The target is a CopY family transcriptional regulator from Streptomyces.

Target sequence: MRQLGELEAEIMHRLWSWGRPATARDVLTDINTQRPIAYSTVKTVADILYRKGMLRREKEGRAWLYEPTCTRQQYTAALMQEALGSNPDPAGALLSFVERISPGEADALREALRVAKRRRGTP

Starting binder: EDEWYEFFTREELEEMRQYGLTEEDLEAMAAFYAEYFDDSDKPYEFFANNPEIGEKYEAFLAAQ

Predicted starting complex, target first:
Amino acid sequence: MRQLGELEAEIMHRLWSWGRPATARDVLTDINTQRPIAYSTVKTVADILYRKGMLRREKEGRAWLYEPTCTRQQYTAALMQEALGSNPDPAGALLSFVERISPGEADALREALRVAKRRRGTP
Amino acid sequence: EDEWYEFFTREELEEMRQYGLTEEDLEAMAAFYAEYFDDSDKPYEFFANNPEIGEKYEAFLAAQ
């Protein structure tokens, strides 16, 4: 899963936060409260996100309703896994990562690993 | 030839033609969608460089 471009991220983060299907016009209206952007541009990038598999869409009346195919957490996890998988020394990459995070983040990571082990059961 | 249908339904294409989008315009849009899919640099420059296509497409979108 590739990193999102700027407008792709603006669309995805809104749809993730809203937690409901939305039209390209809904996204356009919200972005335009902060900066000008053309309807054609937002619609095109939403359709490209659909083609990439990041969004699904369903026709409601004359307009498409879009919603994410994955959660923000699943997207982030996929990016992390891709980055780790491209490194010939993943143990070294993980060590460097752990050295950069805060003590609170390290505690959260330990808890996440413990929970994940319980969910998978014994290996 | 079939690249348009990856992004637009047949019904959408017919309506877009009613707003003056020619076969050449639709081919240019399809080519841009394919280029953007493989190249992430400037996804919105197409309509800035093709203002007549943009105007017609905006009119179609506004009617939705």

All structures and outcomes described here were computed, so they reflect predictions rather than laboratory measurements.

## Round 1: Glu58 to Lys

Replacing the binder's Glu58 with Lys made the modelled interaction much weaker. From the binder's fifth helix, Glu58 had rested against the target's Tyr39 and Ser40, hydrogen bonding to the backbone of both and to the serine side chain. With Lys, the model could not place the binder reliably. A carboxylate accepts hydrogen bonds from backbone NH groups, whereas a lysine side chain can only donate them, which probably explains the loss.

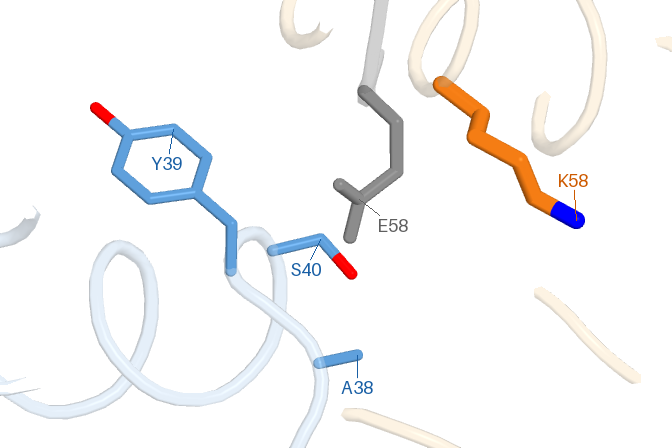
Glu58 to Lys near the target's Ala38, Tyr39 and Ser40, with the old side chain in gray, the new one in orange and target residues in blue. These views use one predicted model apiece and draw its polar contacts as dashes; only those that persist from model to model count as bonds in the text.

## Round 2: Tyr33 to Arg

Changing Tyr33 to Arg, in the binder's third helix, left predicted binding essentially unchanged. The tyrosine had lain against the target's Thr44 and formed a hydrogen bond with it. Arginine kept the packing, lost the hydrogen bond and made a salt bridge with the target's Asp47, but it also brought its positive charge close to the target's Lys43. These gains and costs may have cancelled, and the starting design remained the running best.

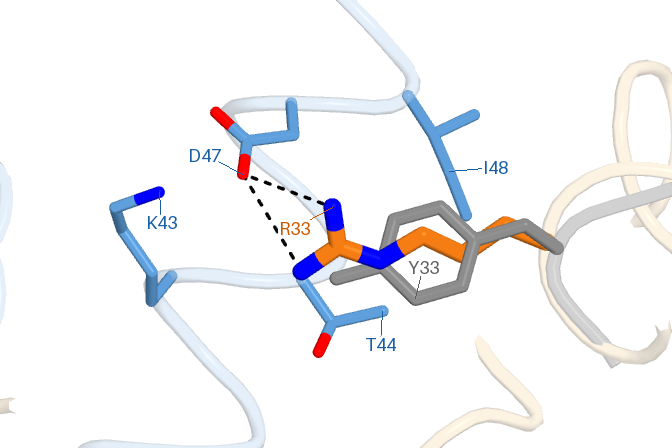
Tyr33 to Arg beside the target's Lys43, Thr44, Asp47 and Ile48.

## Round 3: Leu61 to Met

With Met in place of Leu61, the binder was far less likely to bind, by the model. Leucine had nestled against the target's Tyr39 and Lys43 from the fifth helix, and the variant had no dependable bound arrangement. Both side chains are hydrophobic, so the compact, branched shape of leucine may matter as much as its greasiness.

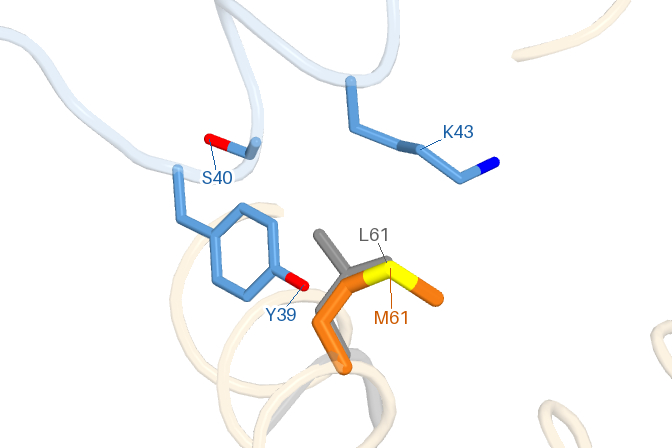
Leu61 to Met, laid onto the earlier design's pose, near the target's Tyr39, Ser40 and Lys43.

## Round 4: Glu58 to Met

Replacing the binder's Glu58 with Met was expected to reduce affinity sharply. The model again failed to settle on a complex. Methionine is similar in length to glutamate and could in principle cover the target's Tyr39 and Ser40, but it is a poor hydrogen bond acceptor. Together with the lysine result, this suggested that filling the space was not enough.

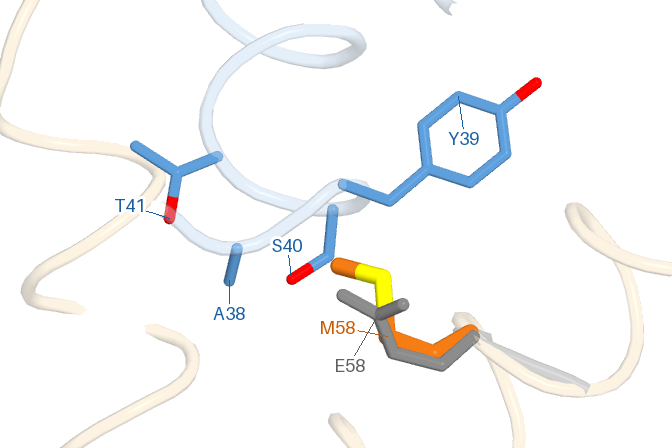
Glu58 to Met, overlaid on the earlier design's pose, with the target's Ala38, Tyr39, Ser40 and Thr41.

## Round 5: Phe47 to Leu

Predicted binding fell steeply when Phe47, in the binder's fourth helix, became Leu. The phenyl ring had pressed against the target's Ser40, and without it the binder's position was uncertain. Leucine is shorter and lacks a flat face, so it may have been unable to supply the same fit.

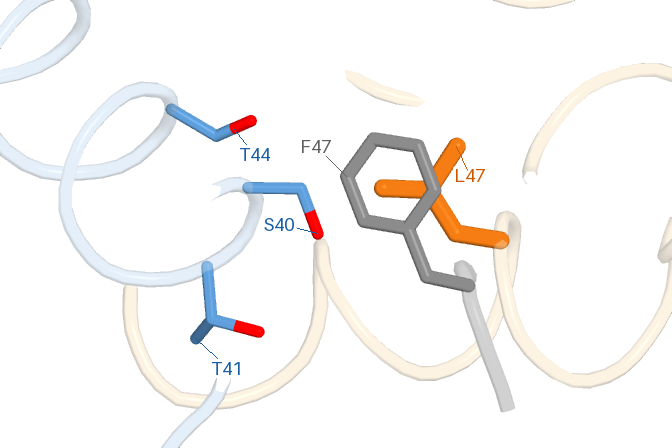
Phe47 to Leu next to the target's Ser40, Thr41 and Thr44.

## Round 6: Tyr57 to Lys

The Tyr57 to Lys variant was expected to be a much weaker binder. Tyr57, in the fifth helix, was another aromatic residue leaning on the target's Ser40, and the lysine version yielded no trustworthy complex. A plausible reason is that a thin, flexible, charged chain cannot stand in for a broad ring.

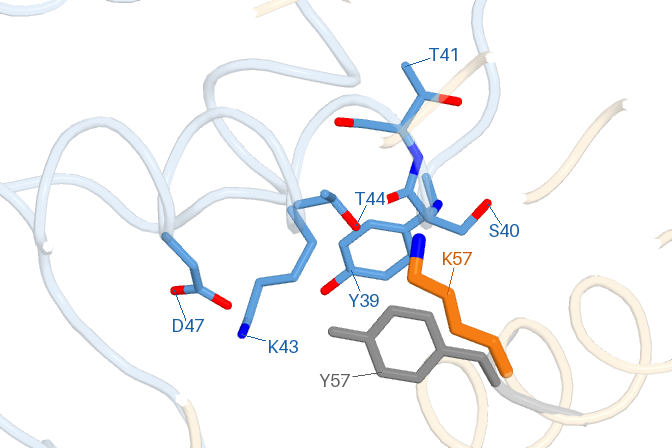
Tyr57 to Lys, laid onto the earlier design's pose, with target residues including Ser40, Lys43, Thr44 and Asp47.

## Round 7: Phe47 to Thr

Putting Thr in place of the binder's Phe47 weakened the modelled interaction. Where the ring had sat firmly on the target's Ser40, threonine only grazed that residue and Ala38. The binder's Glu3 gained a salt bridge with the target's Arg51, but its Glu12 and Phe32 stopped packing against the target's Trp64 and Thr44, respectively. Losing the ring seemed costly again, although the contacts did not explain why Thr fared less badly than Leu.

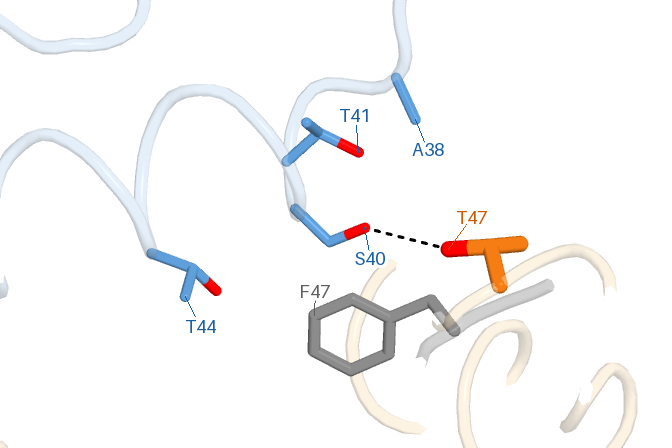
Phe47 to Thr near the target's Ala38, Ser40, Thr41 and Thr44.

## Round 8: Glu15 to Lys

After Glu15 was changed to Lys, the design was much less likely to bind, according to the model. From the binder's second helix, Glu15 had formed a salt bridge with Arg62 in a target loop. No reliable complex emerged for the variant. Reversing the charge would turn that attraction into repulsion, a likely cause of the drop.

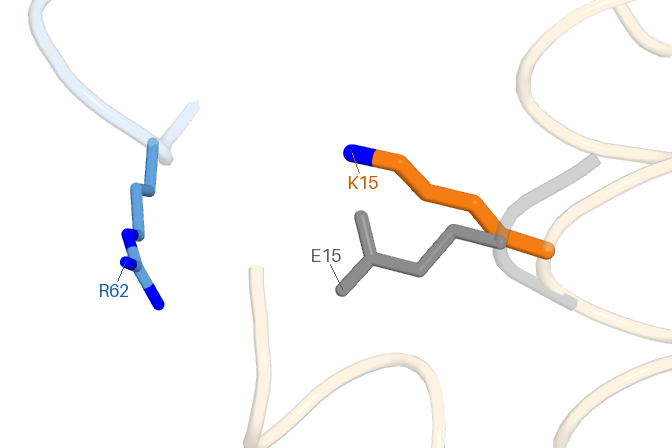
Glu15 to Lys opposite the target's Arg62.

## Round 9: Tyr57 to Arg

Arg in place of the binder's Tyr57 greatly reduced predicted binding. The tyrosine's contact with the target's Ser40 gave way to a complex the model could not define with confidence. Arginine is large and has a flat tip, but those features apparently did not make up for the aromatic ring.

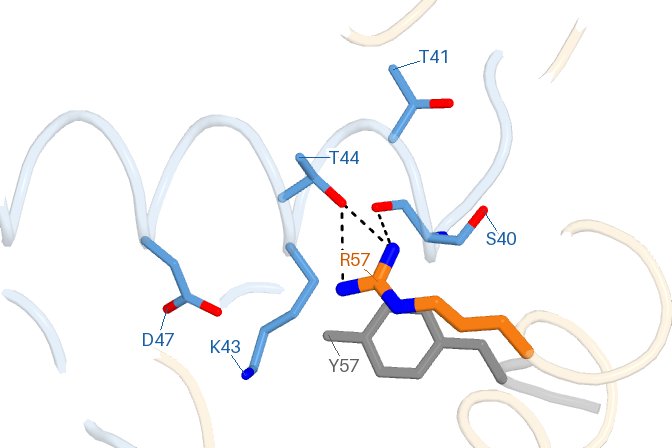
Tyr57 to Arg with the target's Ser40, Thr41, Lys43, Thr44 and Asp47.

## Round 10: Tyr57 to Asp

The modelled interaction also became far weaker when the binder's Tyr57 was replaced with Asp. Once more, removing the ring from the target's Ser40 left the binder without a convincing placement. Since both positive and negative side chains had fared poorly, lost packing or a general intolerance of charge was a better explanation than the sign of the charge.

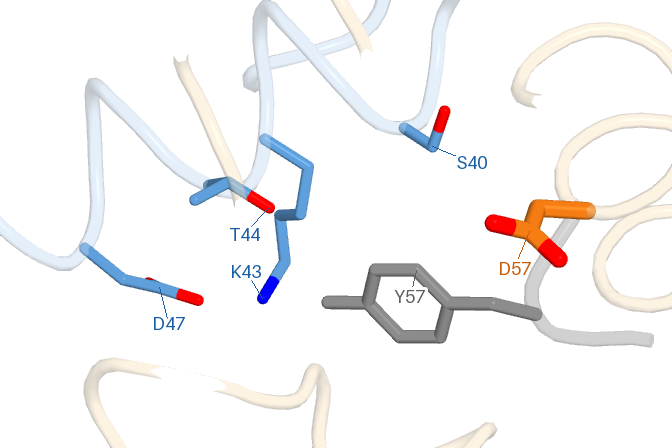
Tyr57 to Asp, overlaid on the earlier design's pose, near the target's Ser40, Lys43, Thr44 and Asp47.

## Round 11: Ala62 to Asp

Replacing Ala62 with Asp, late in the binder's fifth helix, made little difference to predicted binding. Alanine had only brushed the target's Tyr39, while aspartate formed a salt bridge with the target's Arg25. Charge pairs at the edge of an interface often add little because water competes for both partners, and that may have applied here. The replacement was not kept.

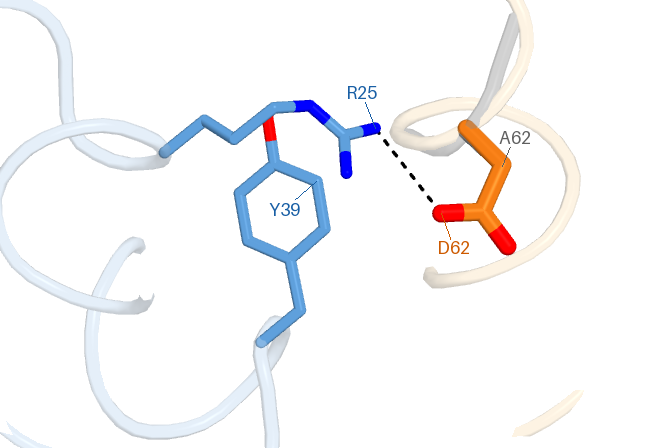
Ala62 to Asp beside the target's Arg25 and Tyr39.

## Round 12: Pro43 to Glu

Changing the binder's Pro43 to Glu was expected to cause a large loss of affinity. This proline, in the fourth helix, had been tucked against the target's Val45, and the variant could not be positioned with any certainty. Glutamate probably made a poor neighbor for the nonpolar valine, and the loss of proline's backbone rigidity may also have contributed.

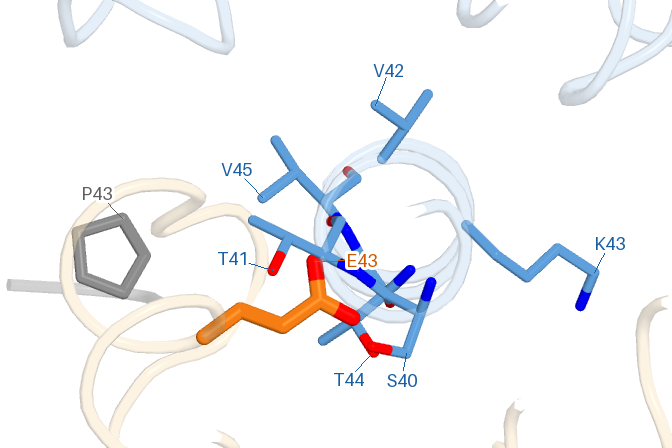
Pro43 to Glu, laid onto the earlier design's pose, along the target's Ser40 through Val45.

## Round 13: Gln64 to Trp

With Gln64 changed to Trp at its C-terminus, the design was expected to be a weaker binder. Glutamine had made only light contact with the target's Lys59 and Arg62. Tryptophan settled against that arginine, and the binder's Tyr44 gained a hydrogen bond to the target's Arg35 and packing against its Ile37. These additions did not account for the decline, a reminder that extra contacts need not improve a prediction.

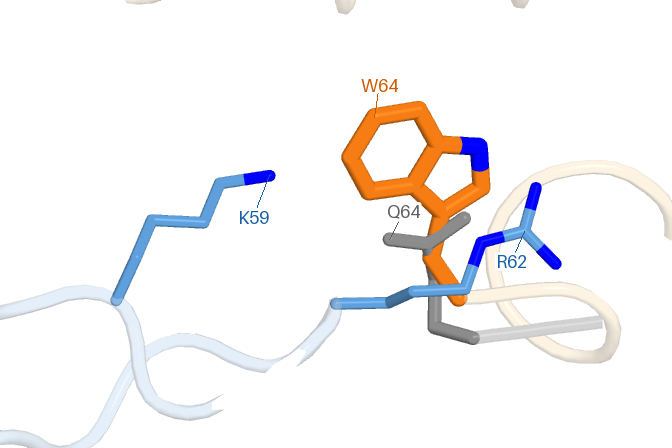
Gln64 to Trp near the target's Lys59 and Arg62.

## Round 14: Leu61 to Gly

Predicted binding was greatly reduced by replacing the binder's Leu61 with Gly. The packing against the target's Tyr39 and Lys43 disappeared, and glycine instead made a backbone hydrogen bond to the target's Arg25. Elsewhere, the binder's Asp38 paired with the target's Arg2 and its Tyr44 met the target's Ile37, without making up the loss. Alongside the methionine result, this pointed to a site that needs a side chain shaped like leucine.

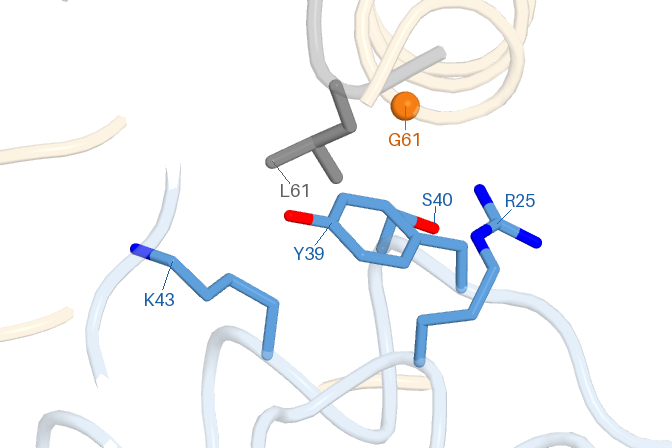
Leu61 to Gly with the target's Arg25, Tyr39, Ser40 and Lys43.

## Round 15: Phe47 to Tyr

Replacing the binder's Phe47 with Tyr strengthened the modelled interaction. Tyrosine preserved the ring's contact with the target's Ser40, extended the packing to Thr41 and hydrogen bonded to Thr44. Unlike Leu or Thr, it kept the aromatic surface, and its hydroxyl probably suited this patch of small polar side chains. The variant became the running best.

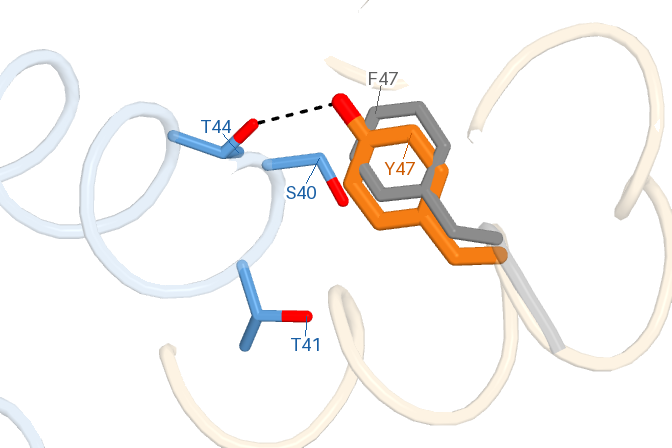
Phe47 to Tyr against the target's Ser40, Thr41 and Thr44.

## Round 16: Glu58 to Asp

Shortening Glu58 to Asp, in the binder that now carried Tyr47, was expected to enhance affinity. Aspartate kept hydrogen bonds to the backbone and side chain of the target's Ser40, while giving up the bond to Tyr39 and the packing on both residues. Farther away, the binder's Glu12 gained packing against the target's Lys59, its Tyr33 gained a backbone hydrogen bond with the target's Arg51, and its Phe37 lost contact with the target's Lys52.

Asp retained the carboxylate that Lys and Met lacked, and its shorter reach may have let the binder seat more comfortably. The design with Tyr47 and Asp58 became the running best.

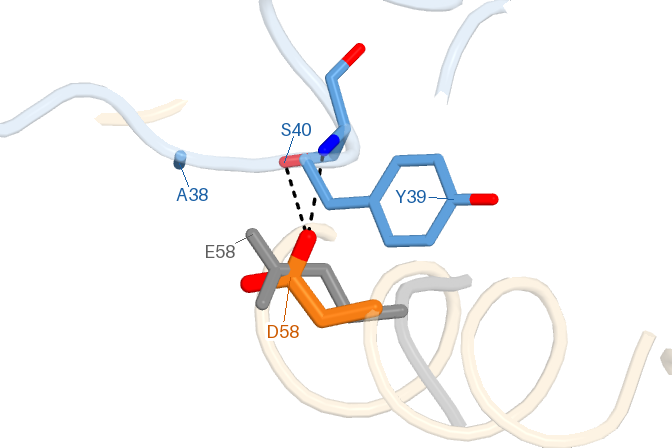
Glu58 to Asp beside the target's Ala38, Tyr39 and Ser40.

## Round 17: Ala63 to Ser

Predicted binding stayed about level when the binder's Ala63 became Ser. In the running best, this alanine in the fifth helix scarcely reached the target's Arg62. Serine made backbone and side-chain hydrogen bonds with it, but the binder's Tyr33 lost its hydrogen bond to the target's Thr44. The trade appeared to be even, and Ala63 stayed.

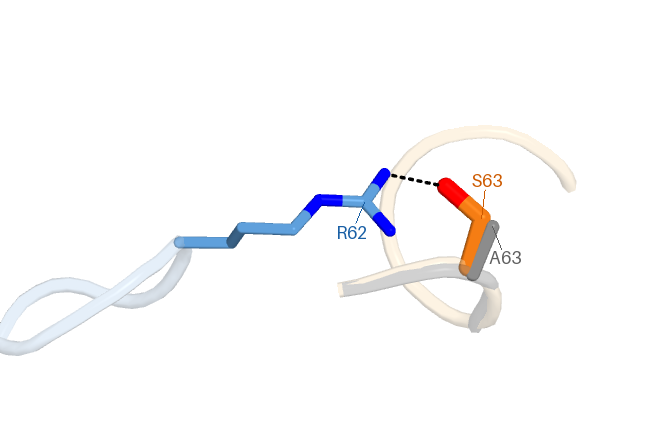
Ala63 to Ser next to the target's Arg62.

## Round 18: Tyr33 to Arg

Tried in the binder carrying Tyr47 and Asp58, Tyr33 to Arg again left the modelled interaction about as strong as before. This time arginine kept both the packing and the hydrogen bond with the target's Thr44, but it made no salt bridge with Asp47 and lost the backbone hydrogen bond with Arg51. Either long side chain seemed able to cover the threonine, and the running best retained Tyr33.

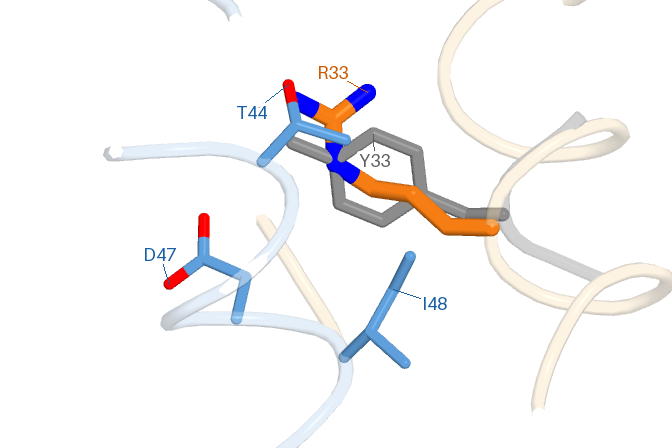
Tyr33 to Arg near the target's Thr44, Asp47 and Ile48.

## Round 19: Tyr47 to Glu

Replacing the binder's Tyr47 with Glu made binding far less likely, by the model. Tyrosine had spanned the target's Ser40, Thr41 and Thr44 and hydrogen bonded to the last of these, whereas glutamate offered only a hydrogen bond to Thr41. The binder's Phe37 regained contact with the target's Lys52, but its Glu12, Tyr33 and Tyr57 lost contacts with the target's Lys59, Arg51 and Lys43, respectively. A polar tip without the ring was apparently insufficient, and Tyr47 was kept.

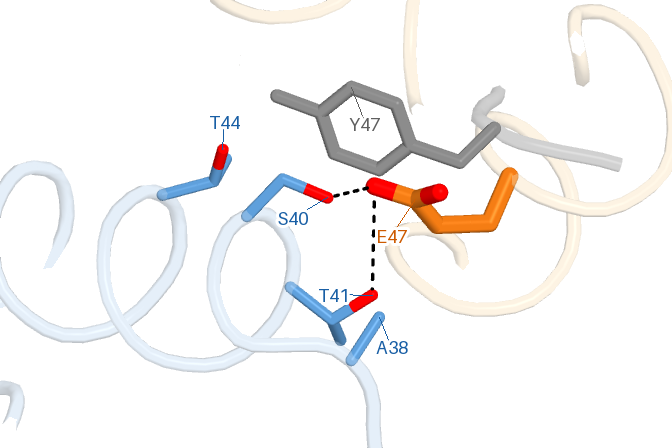
Tyr47 to Glu with the target's Ala38, Ser40, Thr41 and Thr44.

## What this target wants from a binder

The best design overall carried Phe47 to Tyr and Glu58 to Asp. It had a confidently modelled interface and was expected to be a much stronger binder than the starting design.

Final binder: EDEWYEFFTREELEEMRQYGLTEEDLEAMAAFYAEYFDDSDKPYEFYANNPEIGEKYDAFLAAQ

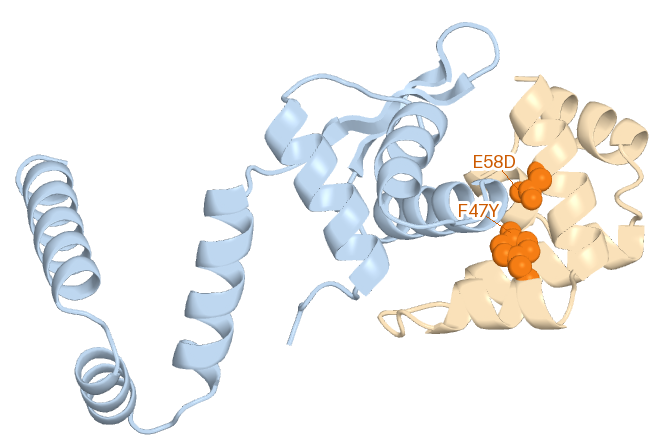
The whole final complex, with the target in pale blue, the binder in pale orange and the side chains that differ from the start as orange spheres.

The predictions favor a close fit around the target helix running from Tyr39 through Val45. Binder position 47 did best with an aromatic ring, especially Tyr, which also hydrogen bonded to the target's Thr44. Position 58 favored a carboxylate facing the target's Ser40, with Asp ahead of Glu in the design carrying Tyr47. The binder's Tyr57, Leu61 and Pro43 supplied packing along this helix, and every replacement tried for them sharply reduced predicted binding.

Away from that helix, the predictions favor keeping the binder's Glu15 opposite the target's Arg62. The binder's Phe7 against the target's Arg51, and its Glu12 against the target's Lys59 and Trp64, also formed part of the interface, though neither was varied. Binder positions 33, 62 and 63 tolerated the polar replacements tried, without a predicted gain.

The changes to avoid, by these predictions, are removing the rings at binder positions 47 and 57, losing the acid at 15 or 58, putting a charge in place of Pro43, reshaping Leu61 and adding Trp at the C-terminus. The predictions favor small refinements that preserve a position's essential chemistry, such as adding a hydroxyl to a ring or shortening an acid by one carbon.